Biochemist: The target is an (S)-ureidoglycine aminohydrolase cupin domain-containing protein from Hyphomicrobiales, or possibly one domain of it: MMPDLIDFDSATTEPTRSAPSQDRILAGDPRWRSWIHFAEGDMTGGEWESTPGRWTIAYDKWEFLRILSGRGVLRRDDGHAIALEPGTTAIIRPGFTGVWEVSETMRKHFLVRHREG

The starting binder is a nanobody: EVQLVESGGRLVRTGGSLRLSCAASGFISSIKTMGWFRQAPGKEREVVAAIFSRDDSTWHADFVKGRFTISRDNAKNTVYLQMNSLKPEDTAVYYCAAYVDDNVYLGLYLVEYWGQGTQVTVSS

This is the structural model for those sequences.
């Protein structure tokens, strides 16, 4: 891997494991794995996986995402929703609140940018 | 409410080894992830390694893979950074960091608590 080029399809990163905090889980028992391919300053990029479940989200960050596999729904609090399926590409902006639902184990590539709060 | 205290930084020769320690105290039950950052003179602070409380899974930056290893002693609430094959480029102040957020990102601005830093100097 070249230092100034990061190929997300290379499998050199070991995953970390986590889950939504219990008070955010609405259904199921979602378990997360993350492959952090880089973390530099206020940016993190990599691949993420979730098993089925449904949990609340409230973003204070920017996220670009592309769904690699799986199925689900990203629903805003006012009821607007998009399907999450292979090829879905989106940006989530700071201030988004809603629900992430995974019905089939999902993988995505992501790039997030955090701001000092 | 959480305090992080680093120790172990010193002068070492190229090729040498060093072990850094970070003891956590206070409301440590809030901590989801601990890690090490470093800052060389004139450079931005950068993440070196992290360890996640759920299962002790770890992440290491590419520039230290194979040379540095993060680990944790839960009984002592202490995180370690074993640094092997040290190079002059590893010279920096090393900071312990703690995250309380349940997301998995290692962003600099997500760090809730910082230690005061410990100086590592690698001579040629």
């Amino acid at each position: 891997m070249m230092p100034d080029l990061i190929d997300f399809d290379s499998a050199t990163t070991e995953p970390t494991r986590s889950a939504p905090s219990q008070d955010r889980i609405l259904a199921g028992d979602p378990r997360w794995r993350s492959w952090i391919h880089f973390a530099e300053g206020d940016m993190t990029g990599g691949e993420w996986e979730s098993t089925p479940g449904r949990w609340t989200i409230a973003y204070d960050k920017w996220e670009f995402l592309r769904i690699l596999s799986g199925r689900g729904v990203l629903r805003r609090d006012d009821g607007h929703a998009i399907a999450l399926e292979p090829g879905t590409t989106a940006i989530i902006r700071p201030g988004f609140t809603g629900v992430w639902e995974v019905s089939e184990t999902m993988r995505k590539h992501f790039l997030v940018r955090h701001r000092e709060g | 409410e959480v305090q992080l205290v680093e120790s172990g930084g010193r002068l070492v020769r190229t090729g040498g080894s060093l072990r850094l320690s970070c003891a956590a105290s206070g409301f440590i039950s809030s901590i989801k992830t601990m890690g090490w950052f470093r800052q060389a003179p004139g450079k931005e602070r950068e993440v070196v390694a992290a360890i996640f409380s759920r299962d002790d899974s770890t992440w290491h930056a590419d520039f230290v893979k194979g040379r540095f290893t993060i680990s944790r002693d839960n009984a002592k609430n202490t995180v370690y950074l074993q640094m092997n094959s040290l190079k002059p480029e590893d010279t920096a102040v090393y900071y312990c960091a703690a995250y309380v957020d349940d997301n998995v990102y290692l962003g600099l601005y997500l760090v809730e608590y910082w230690g005061q830093g410990t100086q590592v100097t690698v001579s040629s």

With both chains numbered sequentially, rather than by an antibody scheme, where is the site?

Structural biologist: It spans the target's stretch from Thr16 to Ser21, helical Arg24, strand residues including Trp32, Ile36, Phe110 and His114, and loop residues such as Asp42 and Lys61. All structures and outcomes here are computed, with nothing measured in a lab.

Biochemist: The first round puts Arg54Phe in the binder's CDR2. What happens?

Structural biologist: It is predicted to boost binding greatly, and becomes the incumbent. The starting nanobody cannot be placed reliably, whereas Phe54 settles against target Arg17, Ser18, Ala19 and Arg31. Those arginines probably repel another arginine, while an aromatic ring can lie along their side chains.

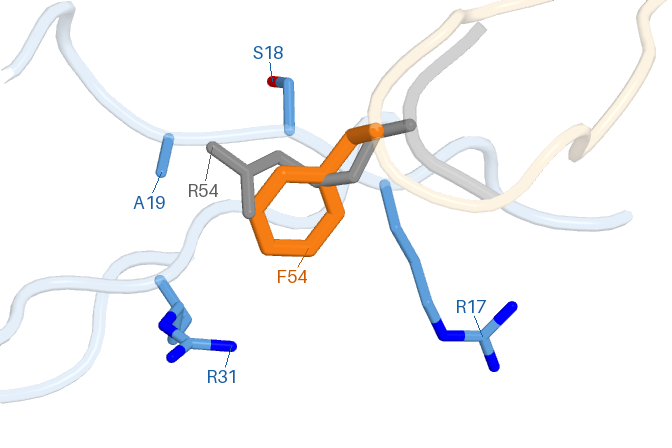
Arg54Phe beside target Arg17, Ser18, Ala19 and Arg31, with the old side chain gray, the new one orange and target residues blue. Throughout, dashed lines are the polar contacts of just the one model drawn; the discussion ignores those that don't recur across predictions.

Biochemist: What about Asn103Glu with Gly107Ser, in CDR3?

Structural biologist: The pair is predicted to stabilize the complex, and both join the incumbent. Asn103 has no consistent partner, but Glu103 forms salt bridges with target Arg24 and Lys61 and rests against Arg24 and Trp32. Ser107 leans on target His114, which glycine only grazes. Binder Val104 loses target Ser34. Charge pairing is a plausible reason for the gain, though neither substitution can be credited alone.

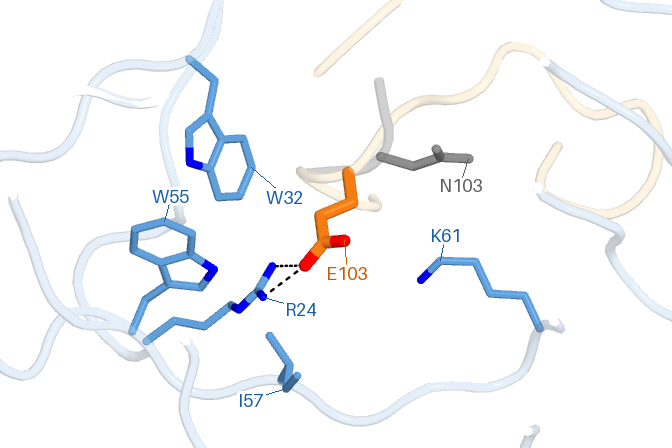
Asn103Glu with target Arg24, Trp32, Trp55, Ile57 and Lys61.

Biochemist: How does Asp55Ser in CDR2 compare?

Structural biologist: Predicted binding is about the same, so Asp55 stays. Its salt bridge with target Arg17 gives way to a hydrogen bond from serine to that residue's backbone, which may compensate. Some other contacts lapse, including binder Glu103's bridge to target Lys61, without evident cost.

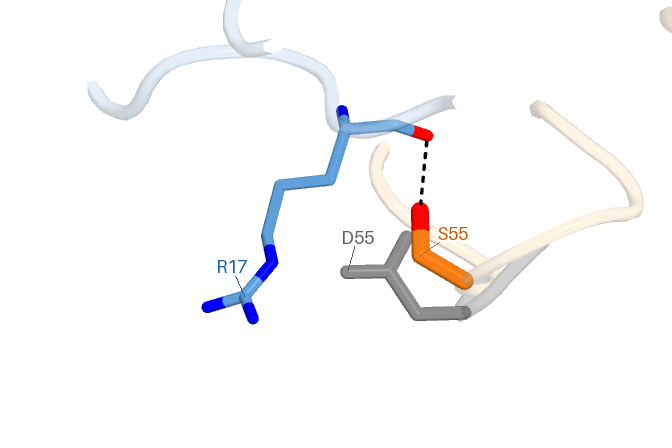
Asp55Ser next to target Arg17.

Biochemist: And Trp59Asp, further along CDR2?

Structural biologist: That variant is a far poorer predicted binder. Trp59 covers target Ile36 and Ala39 and hydrogen-bonds to the Ile36 backbone; with aspartate, no reliable binding arrangement emerges. A short, charged side chain presumably cannot cover this hydrophobic patch, and it lacks the indole's hydrogen-bond donor.

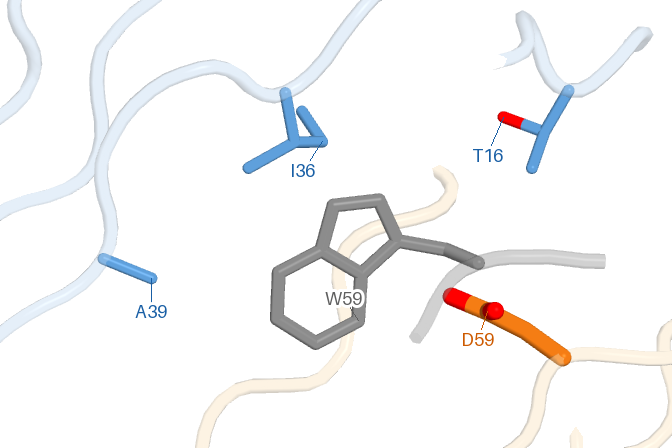
Trp59Asp with target Thr16, Ile36 and Ala39.

Biochemist: What does Leu106Val do in CDR3?

Structural biologist: It is disfavored by the calculation. Either side chain reaches target Ile36, but the binder's framework Val47 loses target Ala39, and contacts shift around target Arg24 and Trp32. The shorter, beta-branched valine may seat the loop differently, though its own contact does not explain the drop.

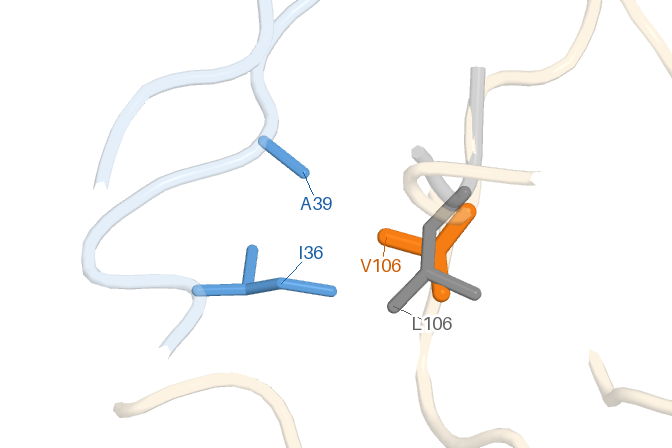
Leu106Val beside target Ile36 and Ala39.

Biochemist: How about Tyr109Asn in the same loop?

Structural biologist: The calculation has no real preference, and the incumbent stands. Tyrosine lies across target Asp42, His114, Arg115 and Glu116. Asparagine keeps Arg115 and Glu116 and hydrogen-bonds to the His114 backbone, so this polar patch seems not to require a ring.

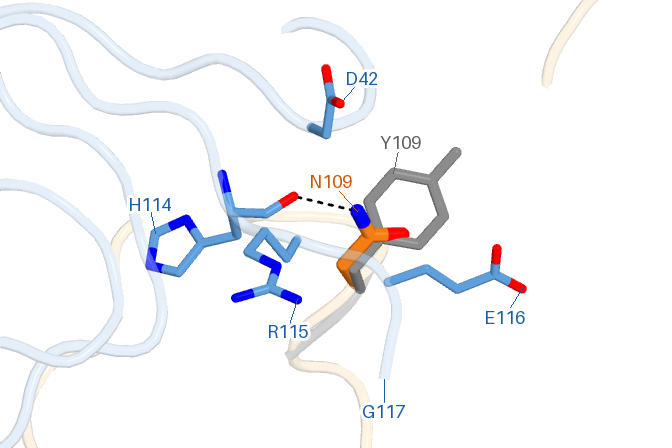
Tyr109Asn with target Asp42, His114, Arg115 and Glu116.

Biochemist: What comes of Asp102Leu, also in CDR3?

Structural biologist: It is predicted to diminish binding. Asp102 nestles against target Pro20, Ser21 and Arg24, hydrogen-bonding to Ser21's side chain and backbone and forming a salt bridge with Arg24. Leucine cannot make those polar bonds and merely rests on Ser21. The disturbance appears to spread to CDR2, where binder Phe54 loses target Arg31 and binder Ser57 loses its hydrogen bond to target Arg17.

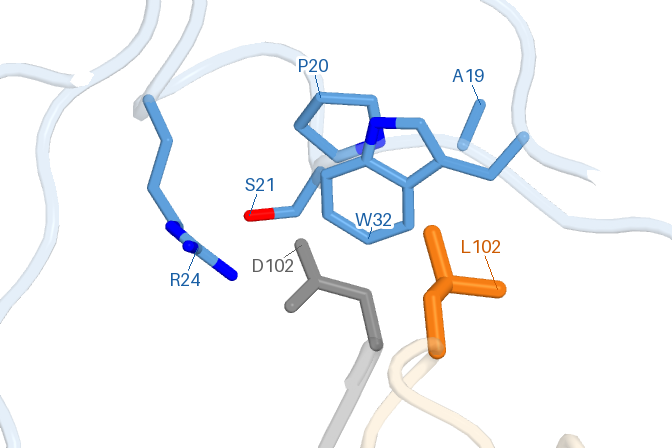
Asp102Leu among target Pro20, Ser21, Arg24 and Trp32.

Biochemist: And if the substitution is Tyr109His?

Structural biologist: Expected binding hardly moves, and tyrosine is retained. Histidine only brushes target Asp42, Glu116 and Gly117, giving up the tyrosine's closer fit. That suggests the packing at this position contributes little.

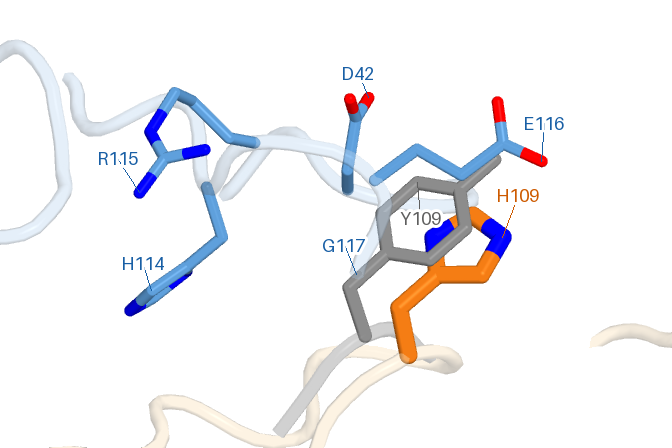
Tyr109His near target Asp42, His114, Glu116 and Gly117.

Biochemist: How does Asp102Trp fare?

Structural biologist: This variant is expected to be a weaker binder. Like leucine, tryptophan touches target Ser21 without the aspartate's hydrogen bonds or salt bridge, and the same CDR2 contacts disappear. Extra surface apparently cannot replace a well-placed carboxylate.

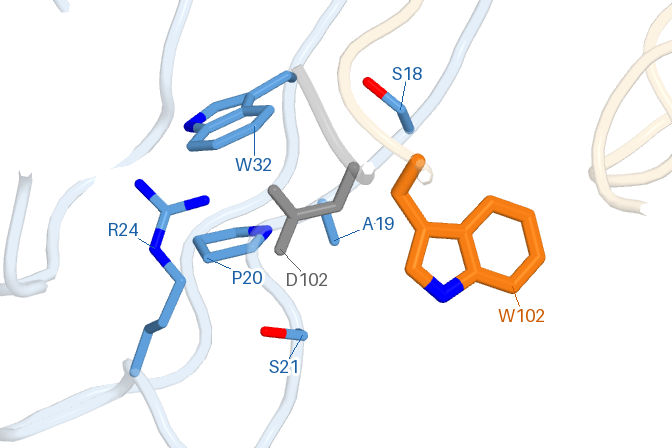
Asp102Trp with target Pro20, Ser21, Arg24 and Trp32.

Biochemist: The next round combines Ser57Gly in CDR2 with Tyr105Arg in CDR3. What is the result?

Structural biologist: Together they are predicted to destabilize the complex severely. Ser57 sits on target Thr16 and hydrogen-bonds to the Arg17 backbone, while glycine makes no lasting contact. Tyr105 fits among target Thr44, Lys61, Phe110, Val112 and His114, with its backbone hydrogen-bonded to Thr44. Arginine keeps only Val112 and brings positive charge near target Lys108. Lost packing, repulsion and a looser CDR2 could all contribute, and this round cannot separate them.

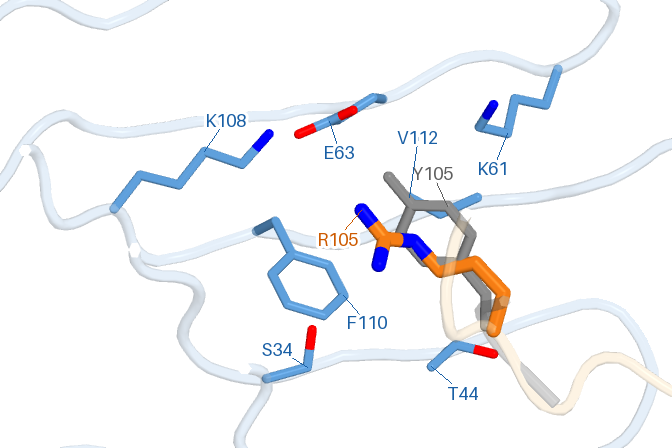
Tyr105Arg among target Thr44, Lys61, Lys108, Phe110 and Val112.

Biochemist: What about Thr58His in CDR2?

Structural biologist: It leaves predicted binding essentially unchanged and is not kept. Both residues only skim target Thr16, so there is probably little to gain or lose.

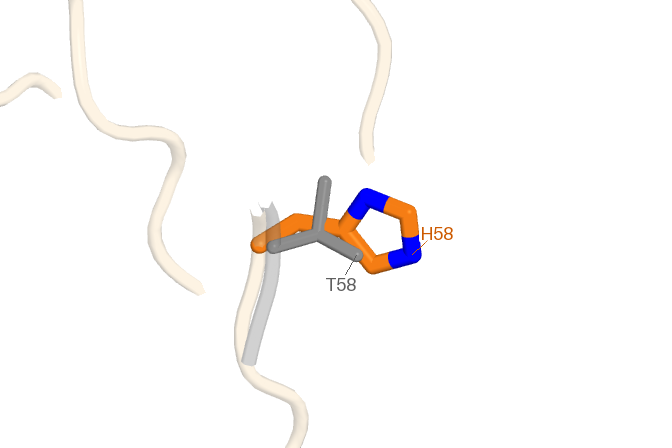
Thr58His, with no target residue near enough to be drawn.

Biochemist: And Phe52Glu, in that loop too?

Structural biologist: The calculation puts it level with the incumbent, which keeps Phe52. Glutamate lies against target Thr16 just as the ring does. Nearby packing shifts, with binder Trp59 losing target Ala39, but an aromatic side chain seems optional at position 52.

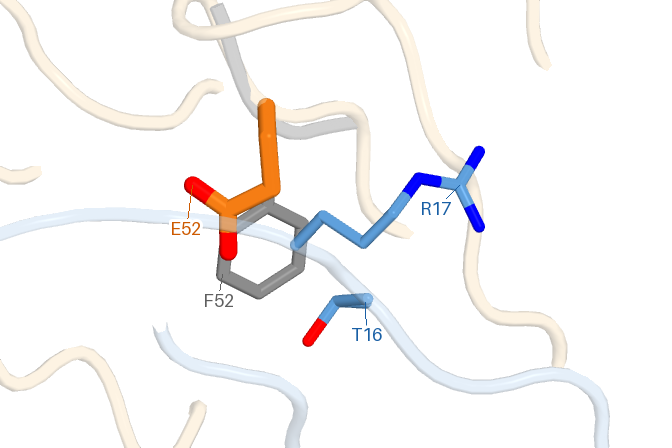
Phe52Glu beside target Thr16 and Arg17.

Biochemist: What follows from Phe54Leu together with Glu103Leu?

Structural biologist: A much weaker binder is expected. Leu54 holds target Arg17 and Ser18 but misses Ala19 and Arg31, which the ring reaches. Leu103 gives up the salt bridges and target Trp32, and only grazes Ser18. Binder Val104 and Leu106 gain some packing, while Tyr105 loses its backbone hydrogen bond. Either the missing ring or the missing charge could dominate.

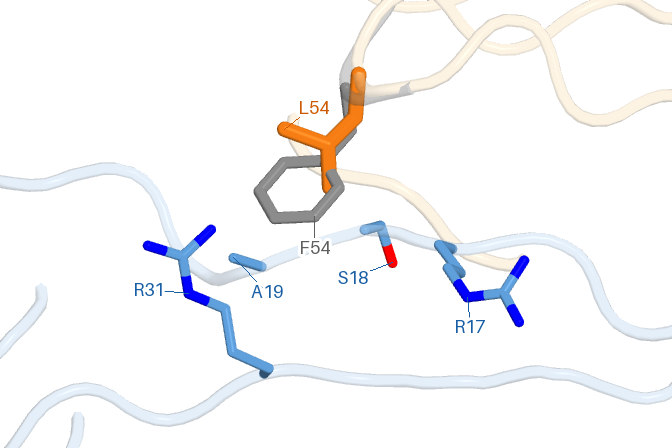
Phe54Leu with target Arg17, Ser18, Ala19 and Arg31.

Biochemist: Where does Asp102Lys land?

Structural biologist: It is strongly disfavored by the calculation. The nanobody no longer has a dependable placement, so lysine's contacts are unknown. Aspartate pairs with target Arg24, and reversing the charge plausibly adds repulsion to the loss of bonds. That would fit the milder penalties for neutral leucine and tryptophan.

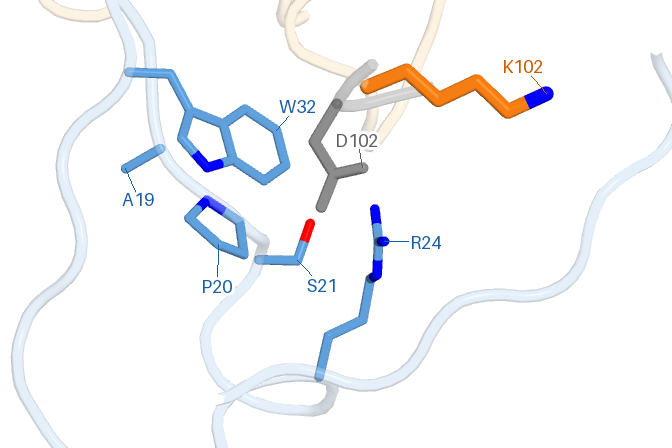
Asp102Lys laid onto the incumbent's pose, near target Pro20, Ser21, Arg24 and Trp32.

Biochemist: How do Ser57Val and Leu106Pro do as a pair?

Structural biologist: They make a poorer predicted binder. Val57 contacts target Glu14, Pro15 and Thr16 but has no hydroxyl for the Arg17 backbone. Pro106 keeps target Ile36 and adds Ala39. Binder Asp55 gains hydrogen bonds, yet Phe54 comes away from target Ser18, Ala19 and Arg31. The new contacts may not repay that displacement, and either substitution could be responsible.

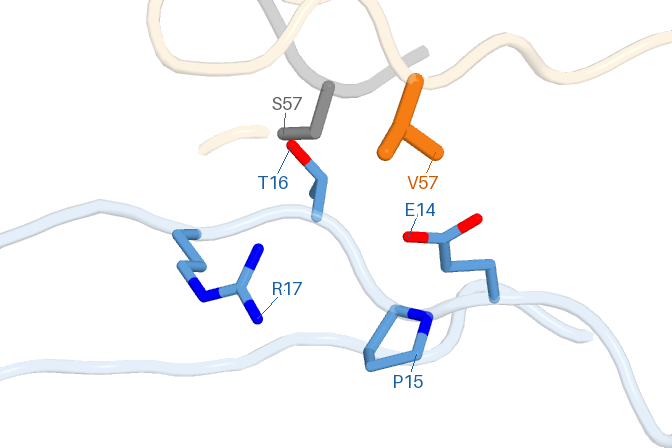
Ser57Val alongside target Glu14, Pro15, Thr16 and Arg17.

Biochemist: What is the effect of Glu103Trp?

Structural biologist: Binding is predicted to diminish. Tryptophan makes only glancing contact with target Arg24, Tyr59 and Lys61, replacing the glutamate's salt bridges. CDR3 contacts also rearrange, with the backbone hydrogen bond to target Thr44 passing from binder Tyr105 to Leu106. This lone substitution supports the idea that an acid suits these basic surroundings.

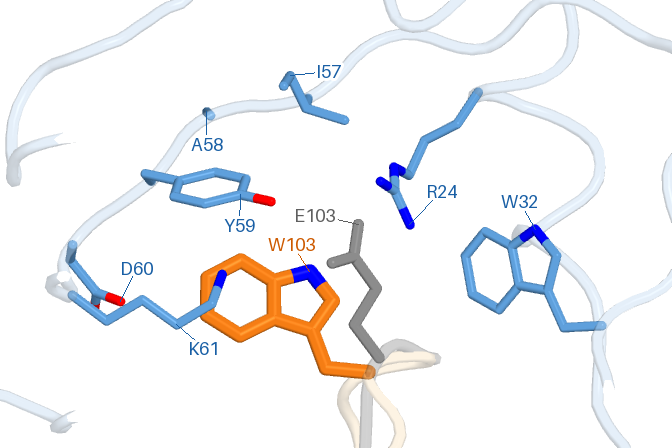
Glu103Trp with target Arg24, Trp32, Tyr59 and Lys61.

Biochemist: And Lys32Leu in CDR1, combined with Tyr109His?

Structural biologist: No appreciable change is predicted, and neither is carried forward. Lys32 lightly touches target Ser21, while leucine finds no regular partner. His109 now hydrogen-bonds to target Asp42 and keeps Glu116, but loses His114 and Arg115. Since Tyr109His alone is also neutral, both positions appear tolerant.

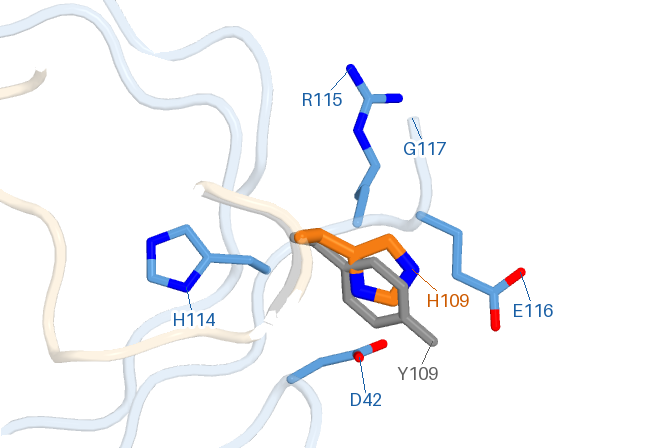
Tyr109His beside target Asp42, His114, Arg115 and Glu116.

Biochemist: What does Leu110Glu do in CDR3?

Structural biologist: It gives a better predicted binder, which becomes the incumbent. Both side chains rest on target His114. Binder Asp102 gains target Trp32, but it and Glu103 stop packing against target Arg24, while keeping their salt bridges to it, and Glu103 loses its bridge to target Lys61. Glutamate may suit the polar surroundings of His114, but the contacts do not clearly explain the gain.

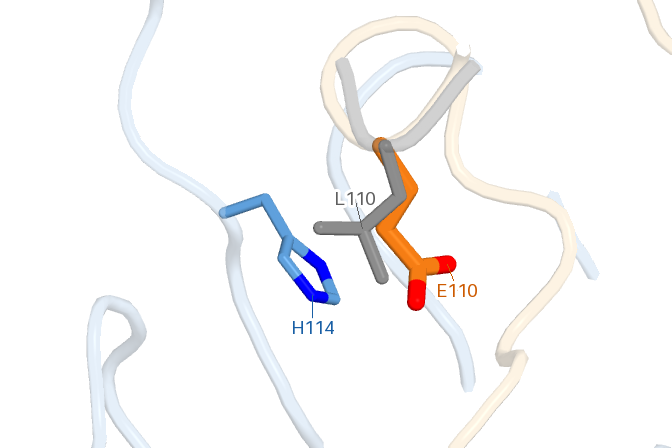
Leu110Glu next to target His114.

Biochemist: Which design is best overall?

Structural biologist: The one carrying Arg54Phe, Asn103Glu, Gly107Ser and Leu110Glu. It has a confidently modelled interface and is expected to be a far stronger binder than the start: EVQLVESGGRLVRTGGSLRLSCAASGFISSIKTMGWFRQAPGKEREVVAAIFSFDDSTWHADFVKGRFTISRDNAKNTVYLQMNSLKPEDTAVYYCAAYVDDEVYLSLYEVEYWGQGTQVTVSS

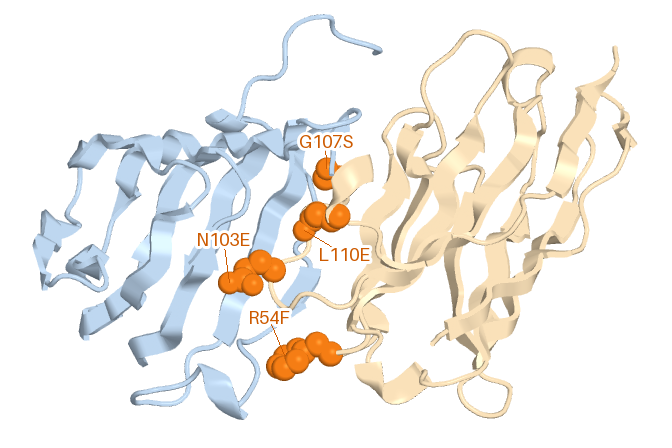
The whole final complex, with the target pale blue, the binder pale orange and side chains that differ from the start as orange spheres.

Biochemist: So what does this target want from a binder?

Structural biologist: In CDR2, the predictions favor phenylalanine at 54 against target Arg17 and Arg31, and tryptophan at 59 over target Ile36 and Ala39. In CDR3, they favor aspartate at 102 for target Ser21 and Arg24, glutamate at 103 for that same arginine, leucine at 106 on target Ile36, and glutamate at 110 beside target His114. Binder Ser57, Tyr105 and Ser107 also look worth keeping, though the evidence comes only from paired substitutions. Binder positions 32, 52, 55, 58 and 109 tolerate the replacements tried.

The predictions disfavor positive charge at 54 or 102, and possibly 105, as well as hydrophobic replacements for the acids at 102 and 103, aspartate at 59 and valine at 106. Overall, they favor acids facing the target's Arg24, with aromatic rings covering the neighboring strands.